# A minibinder for a DUF503 domain-containing protein

Target, a DUF503 domain-containing protein from Bacillota: MYVGIMKVQVKLDEAFTLKDKRQIIKSVFERVKQKHNFSTGEVRDLDLINLSNWGFACVSNSYSHTEERLNKLEEFLQMDFRFEIIEVRREIINDID

Starting binder, 90 residues: HVDVEELIREIMEGYEPVAEGSAEELLNRLEAMLNSSDIRLRQEAKEVLREIYRQAMQQIHENGGEPLDEVTAVVTLGGKTYRVRLRRIQ

The site combines the target's loop residues Glu14, Phe16 and Asp80 to Phe83 with helical residues including Asp20, Gln23, Ile24, Ser27, Arg31, Lys35 and Met79. The binder meets it mainly through its first and third helices. Every structure and binding effect described here is computed, not measured.

Each mutant is made from, and compared with, the parent sequence, meaning the best design so far. Substitutions carry forward only where stated.

## The helices facing target Phe81 and Phe16

Problem: Ile8, in the binder's first helix, only grazes target Phe81. What does I8F do?

Solution: The mutant ranks worse. Phe8 and binder Arg50 now pack against Phe81, and Arg50 trades packing for a salt bridge with target Glu14, while binder Glu10 stops packing against target Arg31. The larger ring may unsettle its neighbours.

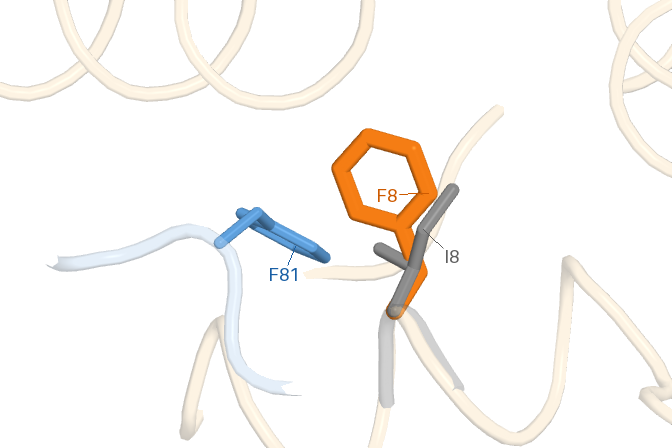
I8F beside target Phe81, with the old side chain gray, the new one orange and the target blue. Each close-up shows one of several predicted models, with close polar atoms joined by dashes; only those that persist from model to model count as bonds in the text.

Problem: Leu49, in the binder's third helix, rests against target Phe81. How does L49V fare?

Solution: It is far less likely to bind, by the model, and yields no reliable structure of the complex. Valine may be too short to reach the ring, and its branching suits helices less well.

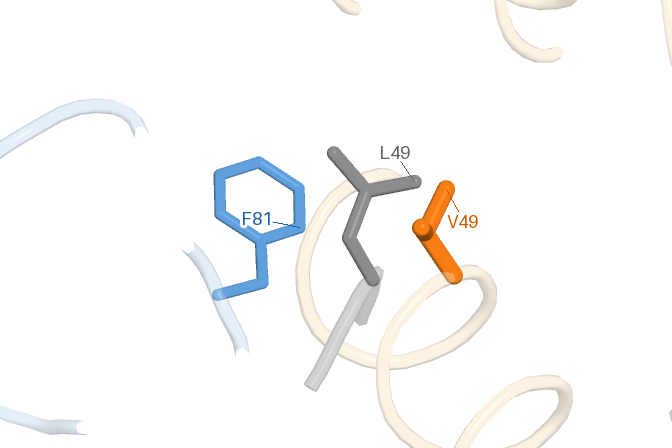
L49V beside target Phe81.

Problem: Met57, further along that helix, lies against target Phe16 and Asp20. What follows from M57W?

Solution: The mutant ranks lower. Tryptophan keeps the same partners, but binder Arg50 loses contact with target Glu84. A bulky, rigid ring probably fits here less easily than flexible methionine.

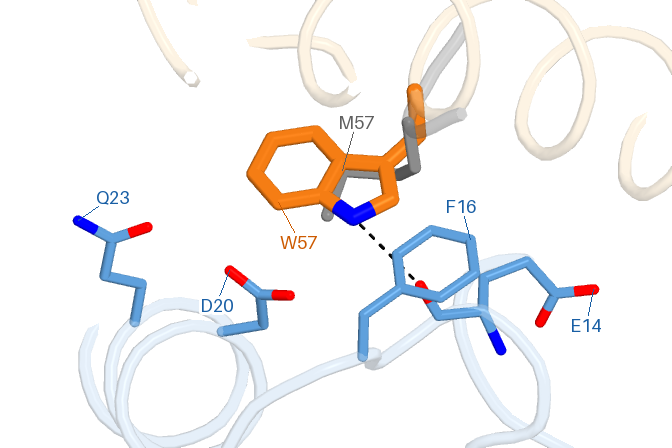
M57W with target Glu14, Phe16, Asp20 and Gln23.

Problem: I8G removes the binder side chain that brushes target Phe81. What is the effect?

Solution: A weaker binder is expected, and its placement on the target is uncertain. Glycine may loosen the helix. Since phenylalanine also ranks lower, position 8 seems to suit an intermediate size.

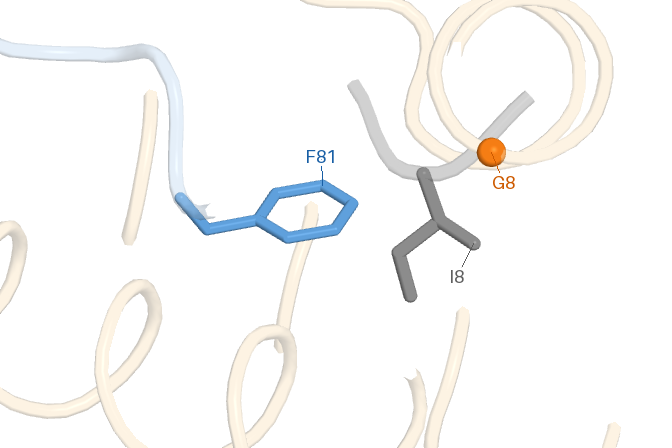
I8G beside target Phe81.

## Around target Ile24, and outside the interface

Problem: Binder loop residue Glu13 hydrogen-bonds to target Ser27. Tyr53, in the third helix, contacts target Glu14, Ile24, Phe81 and Arg82, while Thr72, in a binder strand, has no lasting partner. How does E13L/Y53F/T72I compare?

Solution: It ranks better and becomes the parent sequence. Leu13 lies against target Gln23 and Ile24, Phe53 keeps tyrosine's partners, and Ile72 stays unengaged. Binder Arg50 gains a hydrogen bond to the Phe81 backbone, binder Ile11 replaces Glu10 in packing against target Arg31, and binder Val2 leaves target Met79. A more hydrophobic cover for Ile24 may help, though no substitution can be credited alone.

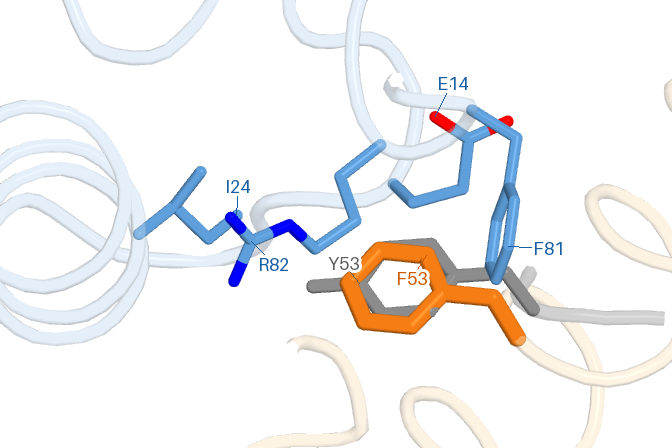
Y53F among target Glu14, Ile24, Phe81 and Arg82.

Problem: Ile39, in the binder's third helix, makes no persistent target contact. What does I39A do?

Solution: The ranking is about the same. Alanine has no steady partner either, so this side chain probably contributes little to the interface.

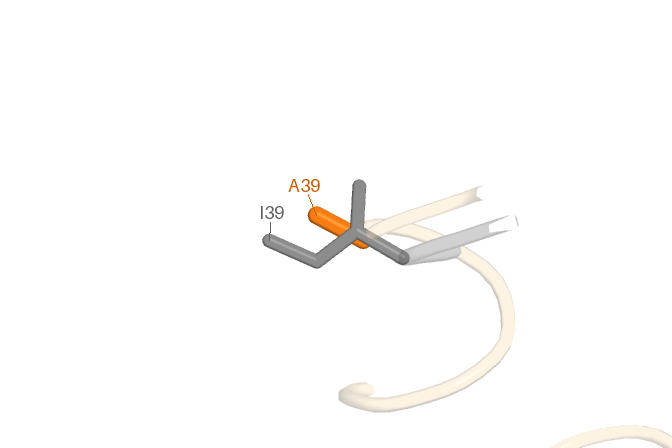
I39A, with no target residue near enough to draw.

Problem: Binder Leu13 sits against target Gln23 and Ile24. How does L13M fare?

Solution: It is about as likely to bind, by the model. Methionine covers the same residues, and binder Val2 regains target Met79. Either hydrophobic side chain appears to serve.

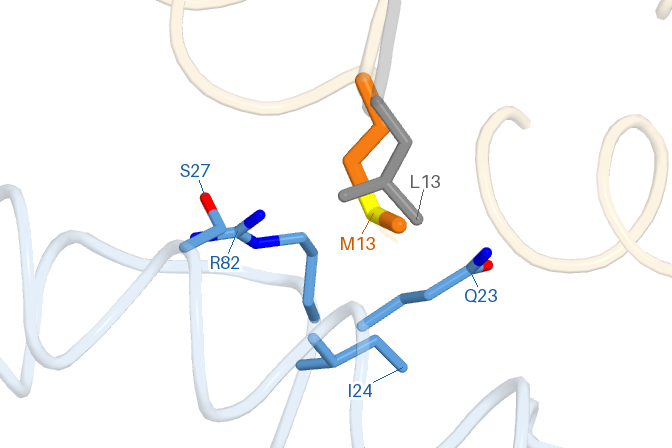
L13M with target Gln23, Ile24, Ser27 and Arg82.

## The first helix and its neighbours

Problem: Leu7, in the binder's first helix, leans on target Phe81. What happens with L7F?

Solution: The mutant ranks higher and is carried forward as the parent sequence. Phe7 still meets Phe81, plausibly with better packing between aromatic rings. Binder Arg50 exchanges its hydrogen bond to the Phe81 backbone for a salt bridge with target Glu14.

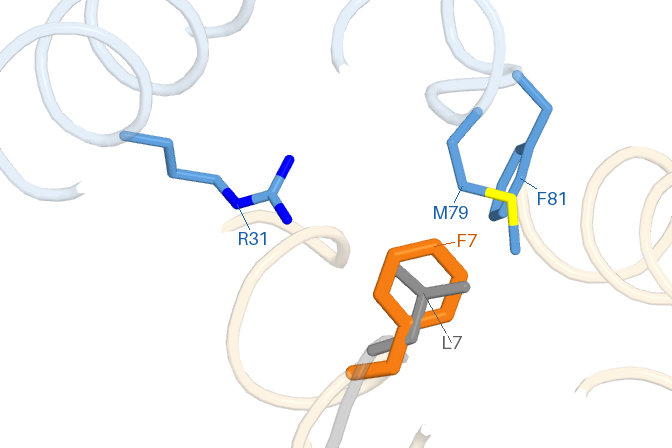
L7F with target Arg31, Met79 and Phe81.

Problem: Binder Phe7 touches target Phe81, Leu13 touches target Gln23 and Ile24, and Gln58, in the third helix, touches target Phe16. Where does F7L/L13E/Q58R rank?

Solution: It ranks worse. Leu7 and Arg58 keep their positions' partners, Glu13 returns to target Ser27, and binder Ile11 shifts from target Arg31 to Asp80. Undoing L7F probably explains some of the decline, and losing Leu13 may add to it.

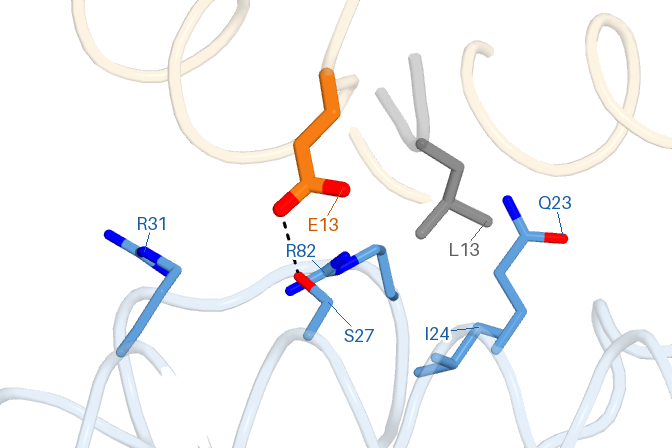
L13E with target Gln23, Ile24, Ser27, Arg31 and Arg82.

Problem: Ile11, ending the binder's first helix, contacts target Arg31, Phe81 and Arg82, and its backbone hydrogen-bonds to Arg82. What does I11P do?

Solution: The model makes this mutant less likely to bind. Pro11 holds no stable contact. Binder Glu6 takes over the salt bridge to target Lys35 from Glu10, while binder Phe7 and Lys46 pick up target Asp80 and Phe81, respectively. Proline lacks an amide hydrogen and restricts the backbone, so it probably distorts this segment.

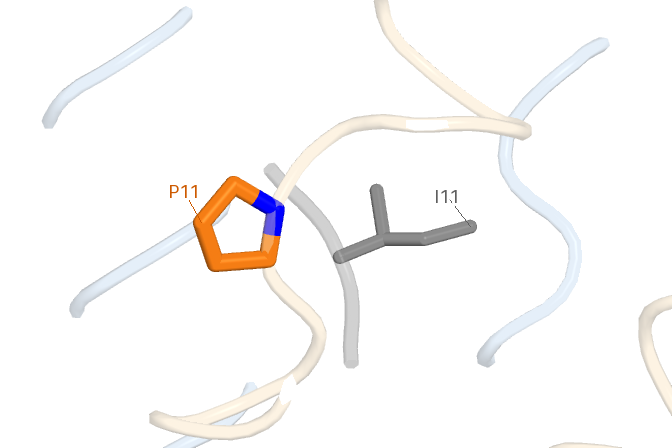
I11P, with the old binder laid onto the new pose and no target residue near enough to draw.

## The third helix and the flanking charges

Problem: Leu34, in the binder's second helix, skims target Met79. Binder Phe53 nestles among target Glu14, Ile24, Phe81 and Arg82, and binder Arg54 meets Glu14. What follows from L34F/F53R/R54K?

Solution: The mutant ranks far lower, and no dependable binding arrangement emerges. Placing charged Arg53 beside hydrophobic Ile24 and Phe81 is a plausible cause, but the other substitutions may contribute.

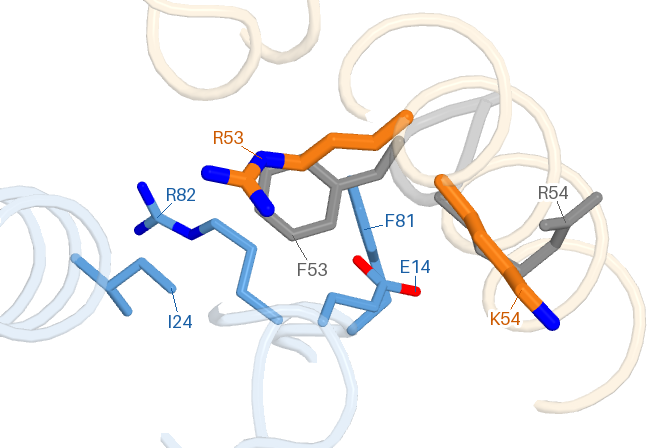
F53R/R54K with target Glu14, Ile24, Phe81 and Arg82.

Problem: Binder Gln58 lies against target Phe16. How does Q58M compare?

Solution: It ranks about level with the parent sequence. Methionine keeps the contact, suggesting that Phe16 accepts a polar or nonpolar neighbour of this size.

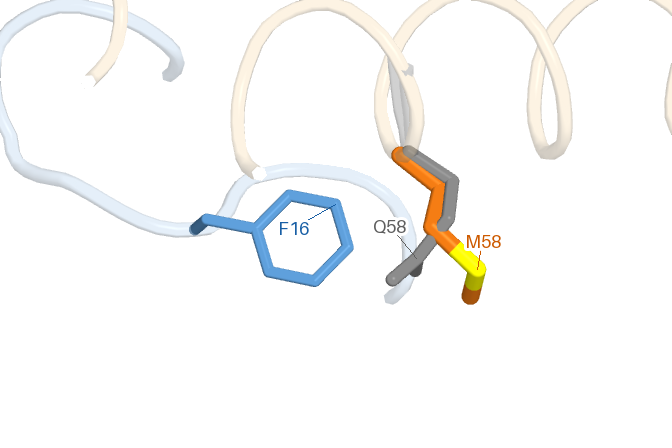
Q58M beside target Phe16.

Problem: Glu10, in the binder's first helix, forms salt bridges with target Arg31 and Lys35. In the third helix, Arg54 touches target Glu14 and His61 touches target Phe16. What does E10Y/R54H/H61M do?

Solution: It is expected to be a much weaker binder. Tyr10 packs against target Ser27, Val28, Arg31 and Phe76, with hydrogen bonds to Ser27, Asp80 and Arg82. His54 hydrogen-bonds to Glu14, Met61 keeps Phe16, and binder Glu6 pairs with Arg31. However, Glu10's salt bridges are gone, and binder Ile11, Met12 and Phe53 lose target Arg31, Phe81 and Ile24, respectively. Tyrosine may wedge in at its neighbours' expense, although its effect is not isolated.

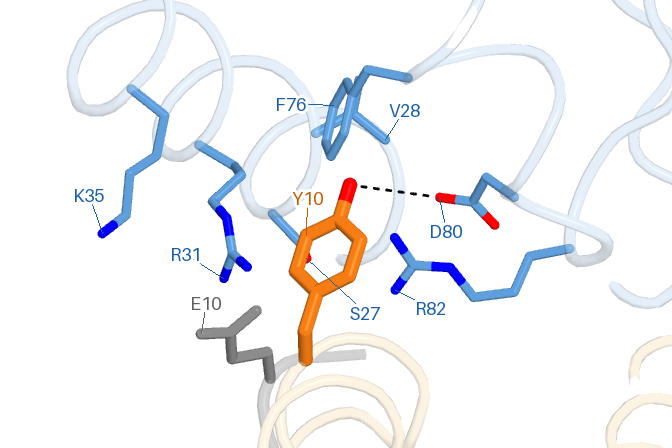
E10Y among target Ser27, Val28, Arg31, Lys35, Phe76, Asp80 and Arg82.

Problem: Glu5, in the binder's first helix, has no regular partner. In the third helix, Lys46 touches target Met79, and Phe53 contacts target Glu14, Ile24, Phe81 and Arg82. How does E5L/K46R/F53Y fare?

Solution: It ranks lower. Leu5 remains unengaged, Arg46 keeps Met79, and binder Arg50 gains a salt bridge to target Glu84, but Tyr53 loses Ile24. The hydroxyl may be less welcome here, though tyrosine reaches Ile24 in the starting binder and the other substitutions could matter.

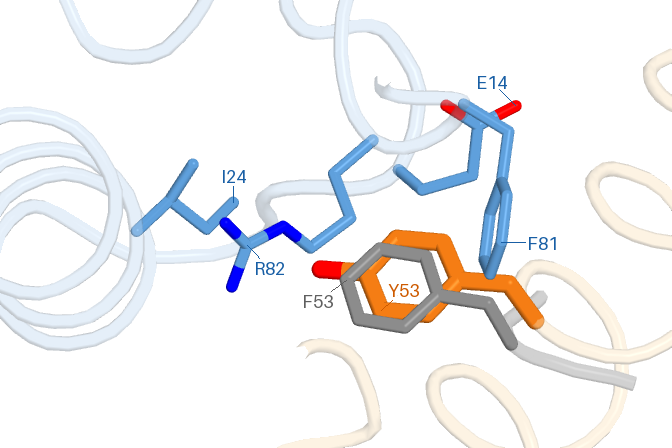
F53Y among target Glu14, Ile24, Phe81 and Arg82.

Problem: Binder Glu10 pairs with the positive charges of target Arg31 and Lys35. What is the effect of E10A?

Solution: Binding becomes less likely, by the model. Ala10 makes only glancing contact with target Ser27 and Arg31. As with the tyrosine mutant, losing the negative charge is a likely cost.

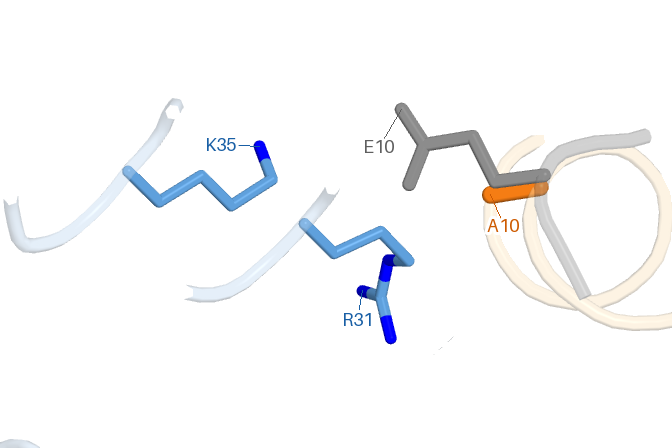
E10A with target Arg31 and Lys35.

## The Phe16 side and the Phe81 loop of the target

Problem: Gly65, in a binder loop, lies just within reach of target Lys19. What does G65N do?

Solution: The ranking is essentially unchanged. Asn65 merely brushes target Phe16 and Thr17, probably too lightly to matter.

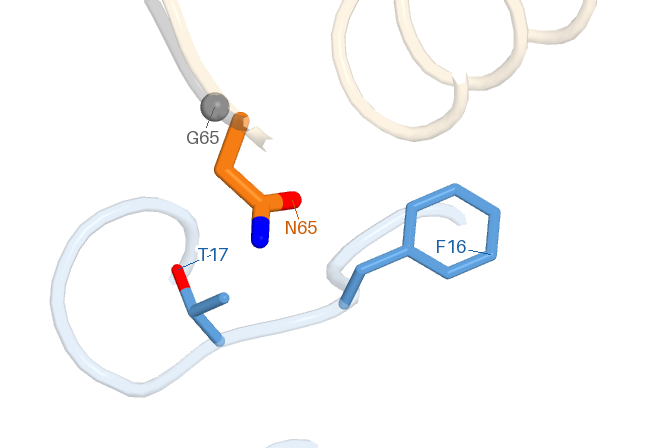
G65N near target Phe16 and Thr17.

Problem: Binder Ile11 engages target Arg31, Phe81 and Arg82, while binder Lys46 and His61 touch target Met79 and Phe16, respectively. Where does I11P/K46Y/H61N rank?

Solution: It ranks far worse, with no trustworthy structure from which to read contacts. Proline is unfavorable alone, and the larger decline suggests a further cost from Tyr46, Asn61 or both.

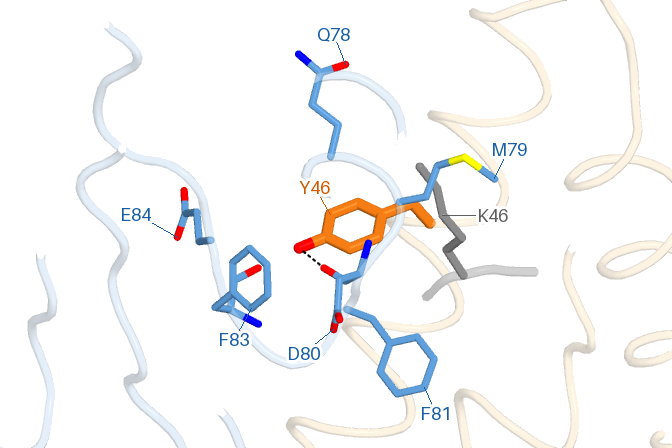
K46Y with target Gln78, Met79, Asp80, Phe81, Phe83 and Glu84.

Problem: Binder Met57 now rests against target Asp20. What happens with M57A?

Solution: A far weaker binder is expected, and it cannot be placed on the target with confidence. Alanine probably leaves a gap. Together with the tryptophan result, this points to a need for length without great bulk.

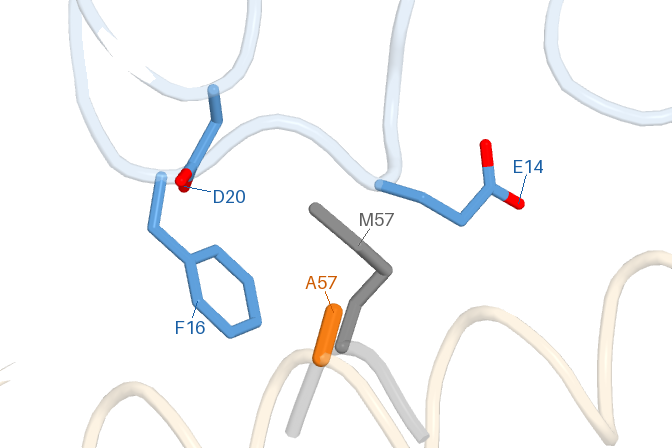
M57A with target Glu14, Phe16 and Asp20.

Problem: Binder Ile11 sits among target Arg31, Phe81 and Arg82, with a backbone hydrogen bond to Arg82. How does I11Q compare?

Solution: It ranks far better and becomes the parent sequence. Gln11 retains those interactions, adds packing against target Asp80 and hydrogen-bonds to the Phe81 backbone. Binder Arg42 and Lys46 gain contact with target Met79 and Phe81, respectively. Glutamine's amide probably satisfies an exposed backbone group in the target loop while, unlike proline, preserving the binder's own backbone geometry.

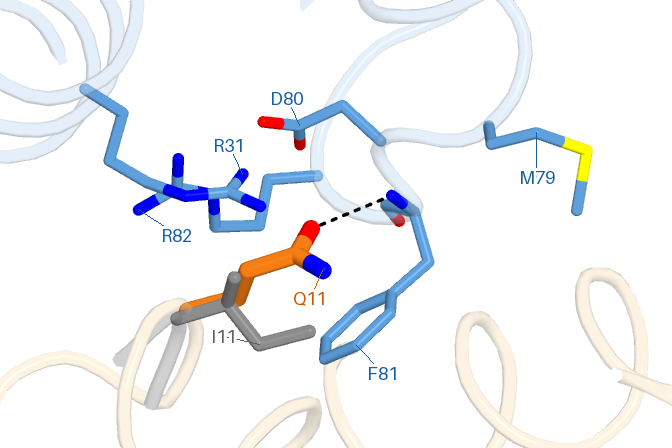
I11Q with target Arg31, Met79, Asp80, Phe81 and Arg82.

## The whole interface

The best design carries L7F/I11Q/E13L/Y53F/T72I. It ranks far better than the start, and its interface is predicted with confidence.

Final sequence: HVDVEEFIREQMLGYEPVAEGSAEELLNRLEAMLNSSDIRLRQEAKEVLREIFRQAMQQIHENGGEPLDEVIAVVTLGGKTYRVRLRRIQ

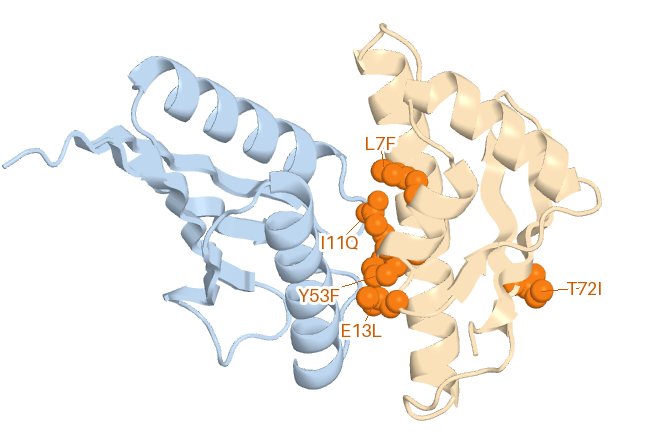
The final complex, with the target pale blue, the binder pale orange and side chains that differ from the start as orange spheres.

The predictions favor a binder that surrounds target Phe81 and hydrogen-bonds to its loop. On the binder, that means aromatic Phe7, full-length Leu49 and especially Gln11, with Met12, Lys46 and Arg50 completing the enclosure. Acidic Glu10 complements target Arg31 and Lys35, and long, flexible Met57 reaches target Asp20.

Binder Phe53, with leucine or methionine at position 13, covers target Ile24, although their separate contributions are unresolved. Binder positions 39, 58 and 65 tolerate the single substitutions tried.

The predictions disfavor proline at binder position 11, glycine or phenylalanine at 8, valine at 49, alanine or tryptophan at 57, and loss of the charge at 10. Arginine at 53 is also suspect, though it appears only alongside other substitutions.